# Reading Substitutions in a Minibinder Against AhpD

The target is the bacterial alkyl hydroperoxide reductase AhpD, shown here as what may be one domain of the protein: MTERSEGIKGHATVVTPSDAGGPMTRISVPDVAPELYRAFIHTETVIRKGPLDPKVRELVKIRASQMNGCLFCIDMHVHEALEIGETQDRVFQLTAWRESKLYSEAERAALAYAEAATELPSGVSDETWNAVTAAFKPEEVGYLVGQVAMINAWNRIAAPTHSEPPERG

The binder is a 68-residue minibinder, and the first incumbent is this starting design: NRAKRELRRAFRRFLEERAEEMMEDYYEAKERGLFDYTEEDLEDLYEELLKYLYYEYAAEFQRELRRL

Every structure and every binding outcome below is computed; nothing here has been measured.

## 1. R63→W

For binding to AhpD, is the R63→W mutant an upgrade or a downgrade? Neither; it is predicted to be a sideways move, and the incumbent stays. R63 sits late in the binder's helix 2, where it forms a salt bridge with the target's E164. W63 has no charge to offer and settles on no steady partner. The lost salt bridge apparently contributes little to the predicted binding.

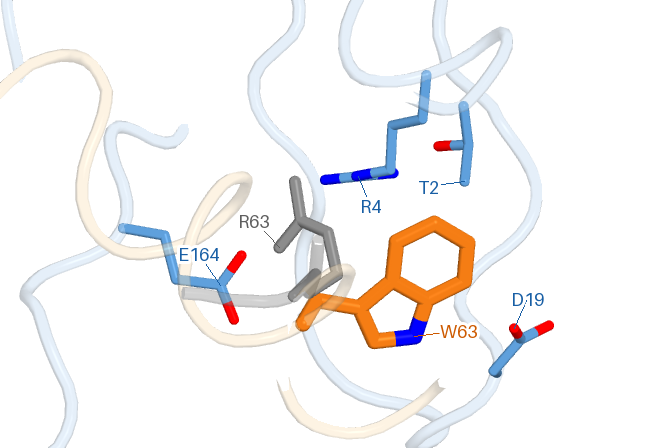
Close-up of R63→W, with the old side chain in gray, the new one in orange and target residues T2, R4, D19 and E164 in blue. Dashes in these pictures mark polar contacts in a single prediction; some don't hold up in repeat predictions, and the text doesn't count them.

## 2. A59→E, Q62→N and R66→F

Would A59→E, Q62→N and R66→F together disrupt binding to AhpD? Yes, the mutant is predicted to bind far worse, so the incumbent stays. All three positions line the end of helix 2, facing the target's acidic tail. A59 rests against target E164, and E59 puts a second negative charge beside it. Q62 touches P166 and E167 and hydrogen-bonds to the backbone of E167; the shorter N62 hardly reaches either. R66 gives up its salt bridge with E167, and F66 finds no steady contact. Charge repulsion and lost polar contacts probably both hurt, but the trial cannot divide the blame.

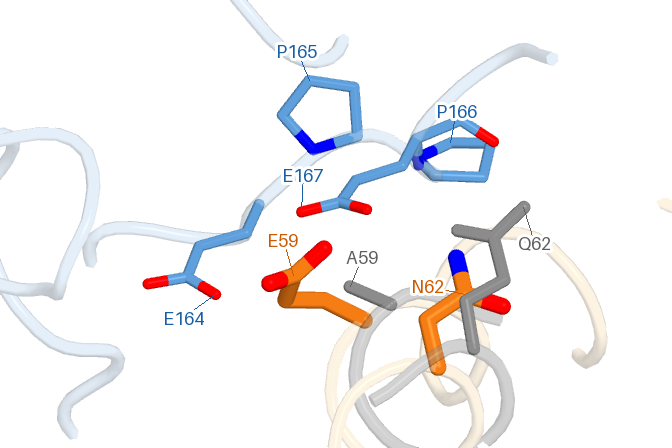
Close-up of A59→E and Q62→N beside target residues E164, P165, P166 and E167.

## 3. M22→Q, E56→Y and R63→N

Sort M22→Q, E56→Y and R63→N, made together, into one of three bins: stronger binder, weaker binder, or no change. Weaker binder, by a large predicted margin; the incumbent holds. In the incumbent, M22 on helix 1 nestles against target P30, P34 and Y37. On helix 2, E56 hydrogen-bonds to S28 and touches P30, while R63 pairs with E164. The mutant has no reliable predicted placement on the target, so its new contacts cannot be read. One plausible factor is polar Q22 replacing a greasy side chain in a largely greasy spot, though no single substitution can be blamed.

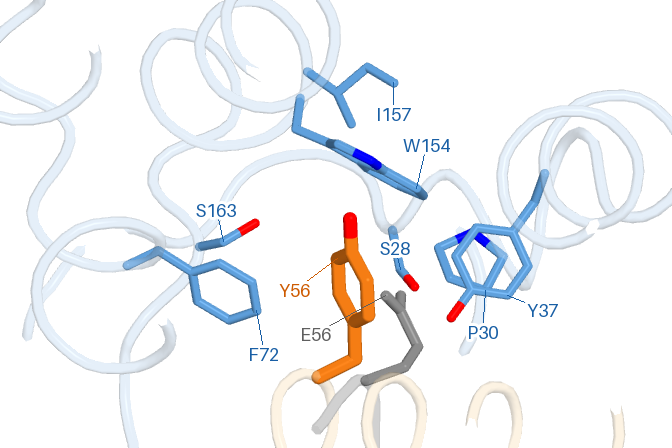
Close-up of E56→Y near target residues S28, P30, Y37, F72, W154, I157 and S163.

## 4. L49→Y

For binding to AhpD, is L49→Y an upgrade or a downgrade? Neither: the mutant is predicted to be about level with the incumbent, which stays. L49, in the middle of helix 2, touches target I41. Y49 keeps that contact, adds R38, and hydrogen-bonds to the backbone of R38. Binder Y26 also gains contact and a hydrogen bond with H42. Against this, M22 lets go of P30 and P34, and D25 no longer lies against R38. Gains and losses may simply offset each other.

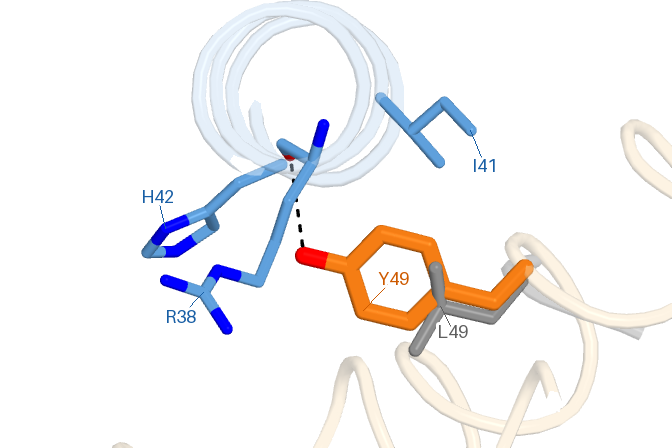
Close-up of L49→Y with target residues R38, I41 and H42.

## 5. L49→F

Would L49→F disrupt binding to AhpD? No, it is predicted to improve it, and this mutant becomes the new incumbent. The comparison is still with L49, which touches only I41. F49 reaches both I41 and R38. Elsewhere, Y26 again gains contact and a hydrogen bond with H42, and the backbone of M22 now hydrogen-bonds to R38, while the M22 side chain leaves P30, P34 and the target's Y37. A purely greasy aromatic ring seems to suit this spot, perhaps because it covers I41 and R38 without a hydroxyl to accommodate.

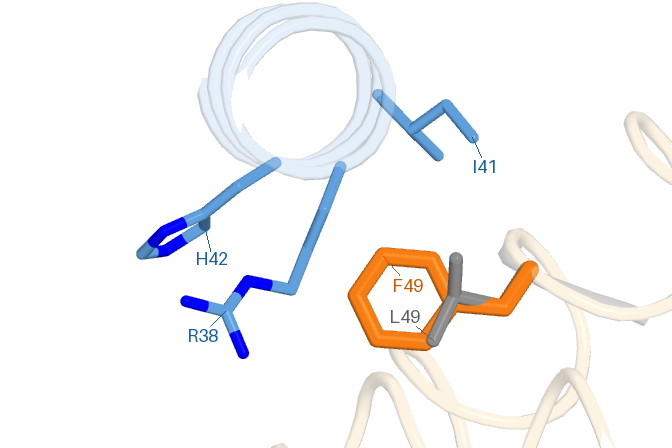
Close-up of L49→F with target residues R38, I41 and H42.

## 6. K51→L, Y57→V and R66→P

Sort K51→L, Y57→V and R66→P, made together, into a bin: stronger binder, weaker binder, or no change. Weaker binder, and predicted to be far weaker; the incumbent, now carrying F49, stays. All three lie on helix 2. K51 forms a salt bridge with target E80 and touches M76, Y57 hydrogen-bonds to D31, and R66 pairs with E167. The replacements can form none of these polar links through their side chains, and proline tends to break helices. The mutant's predicted placement is too uncertain to show which loss matters most.

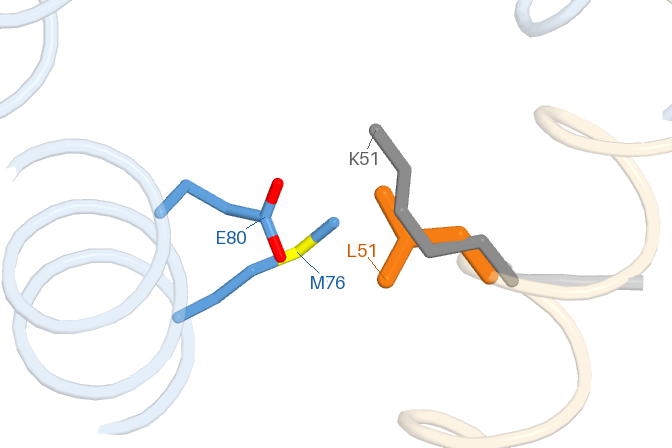
Close-up of K51→L with target residues M76 and E80.

## 7. F49→H

For binding to AhpD, is F49→H an upgrade or a downgrade? A downgrade, by prediction, and F49 remains in the incumbent. H49 still touches I41 but loses R38. The M22 backbone also drops its hydrogen bond to R38, and binder Y37 drops its own to H42. Small gains appear nearby, with D44 touching K49 and Y52 touching the target's E44, but they do not make up the difference. Histidine is aromatic yet smaller and more polar than phenylalanine, which probably makes it a poorer match for I41.

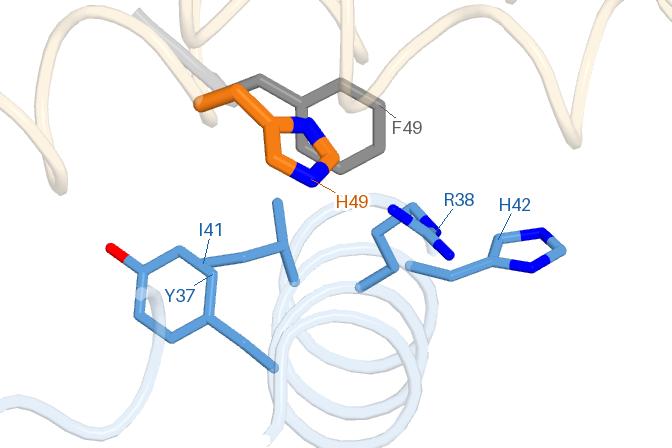
Close-up of F49→H with target residues Y37, R38, I41 and H42.

## 8. D44→E

Would D44→E disrupt binding to AhpD? No, predicted binding looks undisturbed, though the incumbent is kept. D44, on helix 2, forms a salt bridge with target K49. E44 carries the same charge on a longer side chain, yet comes only marginally near K49. The outcome suggests that this salt bridge, at the edge of the contacts listed, is not something the predicted binding leans on heavily.

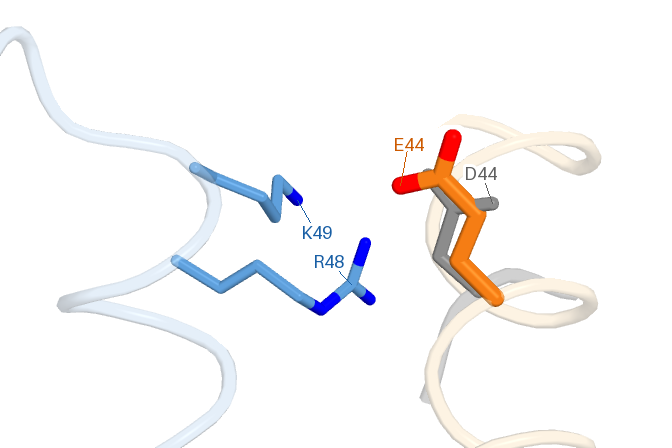
Close-up of D44→E with target residues R48 and K49.

## 9. R18→Y, Y52→E and Y57→L

Sort R18→Y, Y52→E and Y57→L, made together, into a bin: stronger binder, weaker binder, or no change. Weaker binder, with a large predicted loss; the incumbent stays. R18, on helix 1, hydrogen-bonds to the backbone of target P30 and pairs with D31. Y57, on helix 2, also hydrogen-bonds to D31. Y52, nearer the middle of helix 2, lies against I41, M76 and W154. Placing a charged E52 among those greasy residues is a likely problem, but the mutant has no trustworthy predicted pose, and the three effects cannot be separated.

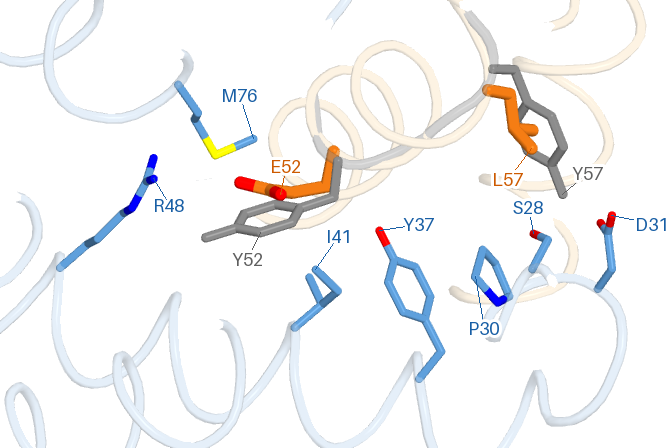
Close-up of Y52→E and Y57→L with target residues S28, P30, D31, Y37, I41, R48 and M76.

## 10. Y52→M

For binding to AhpD, is Y52→M an upgrade or a downgrade? A downgrade, by prediction, so Y52 stays in the incumbent. M52 touches the same target residues as the tyrosine did: I41, M76 and W154. The only listed loss is next door, where K51 no longer touches M76. The contacts therefore explain little. Losing the aromatic ring is the obvious chemical difference, and may be the cause.

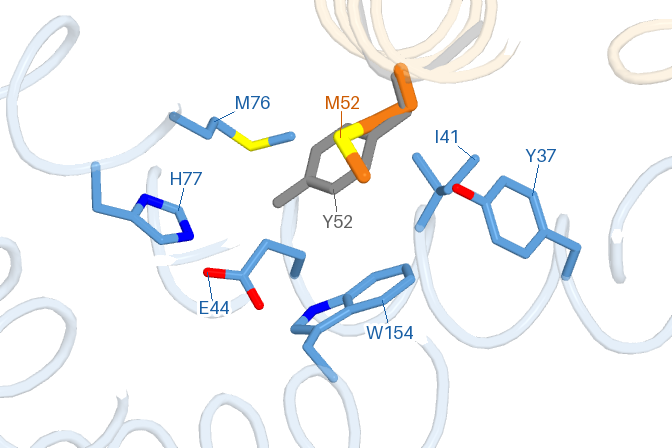
Close-up of Y52→M with target residues Y37, I41, E44, M76, H77 and W154.

## 11. Y55→I, R63→T and L68→T

Would Y55→I, R63→T and L68→T together disrupt binding to AhpD? Yes, predicted binding falls far below the incumbent's, and the incumbent stays. Y55, on helix 2, touches target F72, M76 and P166 and hydrogen-bonds to R168. I55 is greasy but cannot make that hydrogen bond with its side chain. R63 gives up its charge and so its salt bridge with E164, while L68, at the chain's end, had no steady contact to lose. Y55 looks like the costliest loss, but that is only an inference, since the mutant cannot be placed with confidence.

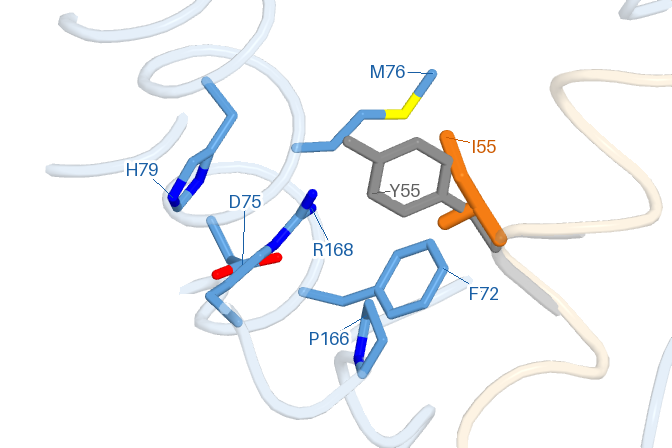
Close-up of Y55→I with target residues F72, D75, M76, H79, P166 and R168.

## 12. R18→Q, L45→N and Y52→K

Sort R18→Q, L45→N and Y52→K, made together, into a bin: stronger binder, weaker binder, or no change. Weaker binder, again by a wide predicted margin; the incumbent stays. R18 holds P30's backbone and D31, L45 on helix 2 covers target H42 and T45, and Y52 covers I41, M76 and W154. The mutant puts polar N45 and charged K52 where greasy side chains had been, a probable mismatch. Its placement is unreliable, so the shares remain unknown.

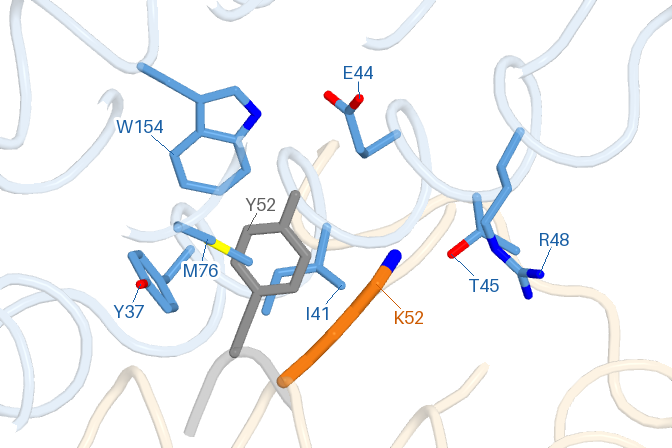
Close-up of Y52→K, with the mutant laid onto the earlier design's pose, near target residues Y37, I41, E44, T45, R48, M76 and W154.

## 13. R18→Y, E48→M and L65→F

For binding to AhpD, is the mutant with R18→Y, E48→M and L65→F an upgrade or a downgrade? An upgrade, by prediction, and it becomes the new incumbent. Y18 keeps the hydrogen bond to P30's backbone and touches M1 and P30, at the price of the salt bridge with D31. On helix 2, M48 swaps contact with I41 and a salt bridge with R48 for contact with the target's E44, T45 and R48. Residue 65 has no steady target contact before or after, and binder Y37 loses its hydrogen bond to H42. Wider greasy contact may outweigh the lost charge pairs, but the gain belongs to the set.

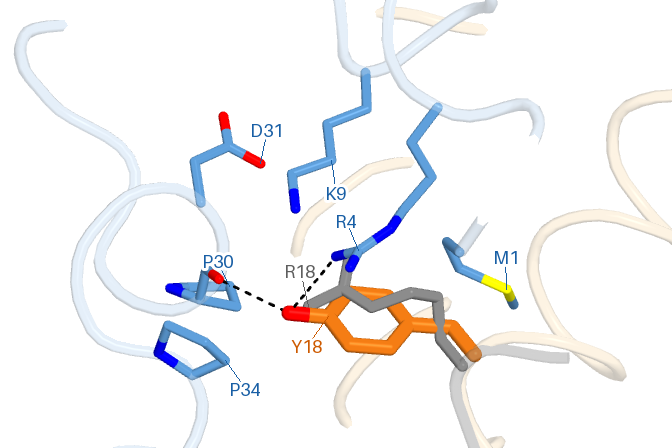
Close-up of R18→Y with target residues M1, R4, K9, P30, D31 and P34.

## 14. A19→G

Would A19→G disrupt binding to AhpD? Yes, and severely, according to the prediction; the incumbent stays. A19 is on helix 1 and has no steady contact with the target, so lost contact does not explain the result. Glycine is more flexible than alanine and favors helices less, so a less stable helix 1 is a reasonable suspicion. The mutant's predicted pose is too uncertain to confirm it.

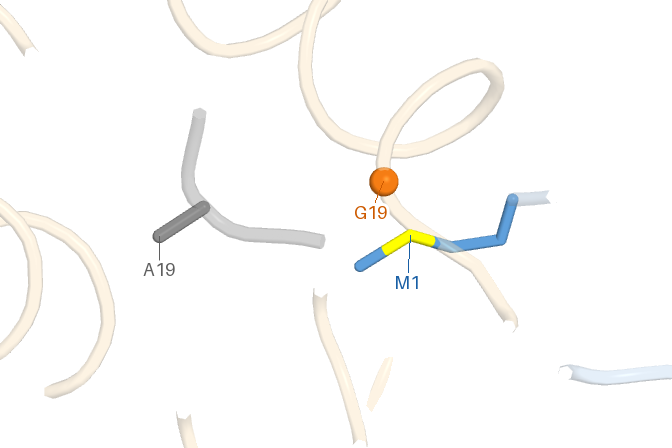
Close-up of A19→G, with the mutant laid onto the earlier design's pose, near target residue M1.

## 15. D25→E, Y57→M and E60→Q

Sort D25→E, Y57→M and E60→Q, made together, into a bin: stronger binder, weaker binder, or no change. Weaker binder, and predicted to be much weaker; the incumbent stays. E25, on helix 1, keeps both the contact and the salt bridge with target R38. On helix 2, M57 still touches P30 but loses D31 and its hydrogen bond, and Q60 loses touch with I8. Y18 also leaves P30. New contacts from binder Y37 to H42 and from Y52 to the target's Y37 do not compensate. The lost D31 hydrogen bond is a likely contributor, though not a proven one.

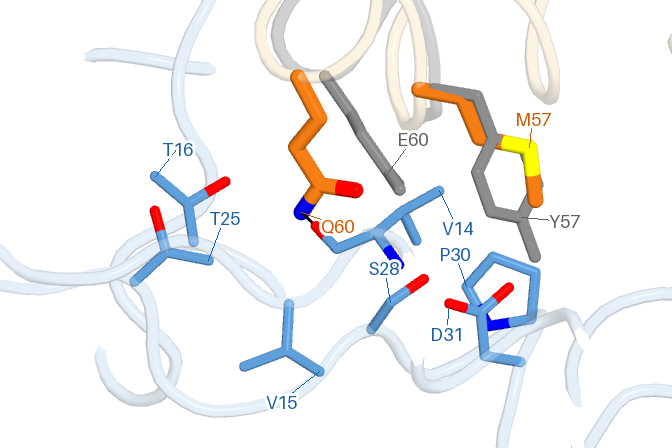
Close-up of Y57→M and E60→Q with target residues V14, V15, T16, T25, S28, P30 and D31.

## 16. F11→W, M48→A and E56→L

For binding to AhpD, is the mutant with F11→W, M48→A and E56→L an upgrade or a downgrade? A downgrade, and a large one by prediction; the incumbent stays. F11, on helix 1, touches target I8, but W11 finds no steady contact. On helix 2, the small A48 loses most of what M48 covers around E44, T45 and R48. L56 still touches P30 but lacks the hydrogen bond to S28, and Y57 leaves P30. Lost side-chain reach at position 48 probably matters, alongside the other changes.

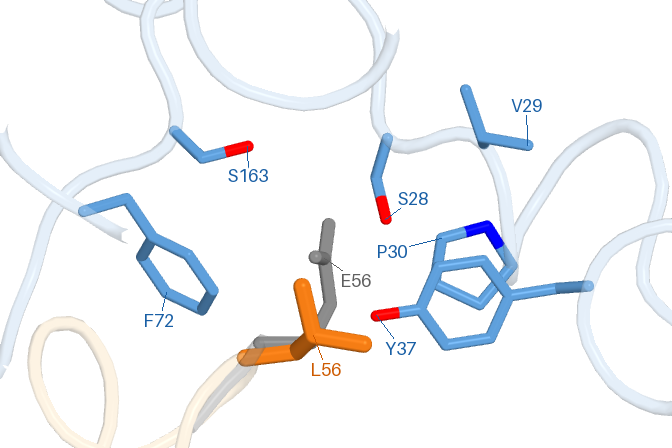
Close-up of E56→L with target residues S28, V29, P30, Y37, F72 and S163.

## The final design

The overall best is the mutant from trial 13, which carries R18→Y, E48→M, L49→F and L65→F and is predicted to bind far better than the starting design: NRAKRELRRAFRRFLEEYAEEMMEDYYEAKERGLFDYTEEDLEDLYEMFLKYLYYEYAAEFQREFRRL

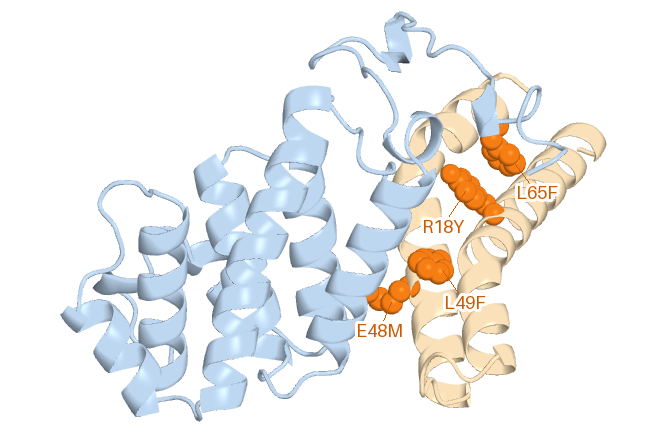
The whole final complex, with the target in pale blue, the binder in pale orange and the side chains that differ from the start as orange spheres.

## What AhpD wants from a binder

The predictions favor a greasy, aromatic center on helix 2. Position 49, facing target I41 and R38, has the clearest evidence: phenylalanine beats leucine, tyrosine only matches leucine, and histidine falls behind phenylalanine. Position 52, against I41, M76 and W154, favors tyrosine; methionine alone weakens predicted binding, and the sets containing glutamate or lysine there fare far worse.

Around that center, the evidence comes from combined substitutions and is softer. Tyrosine at 18 and methionine at 48 belong to a winning set, yet tyrosine at 18 also appears in a losing one. Keeping tyrosine at 55 and 57, and glutamate at 56, is sensible: each hydrogen-bonds to the target, and every set that replaces one of them loses badly.

Charge should complement the target. Lysine at 51 suits E80, and arginine at 66 suits E167, while added negative charge near E164 is best avoided. Not every salt bridge is precious, however: R63→W and D44→E each leave predicted binding about level.

Finally, the helices themselves need protecting. A19→G is predicted to be very costly without any target contact to lose, so glycine on helix 1 is a poor bet, and proline within helix 2 is a risk on general grounds.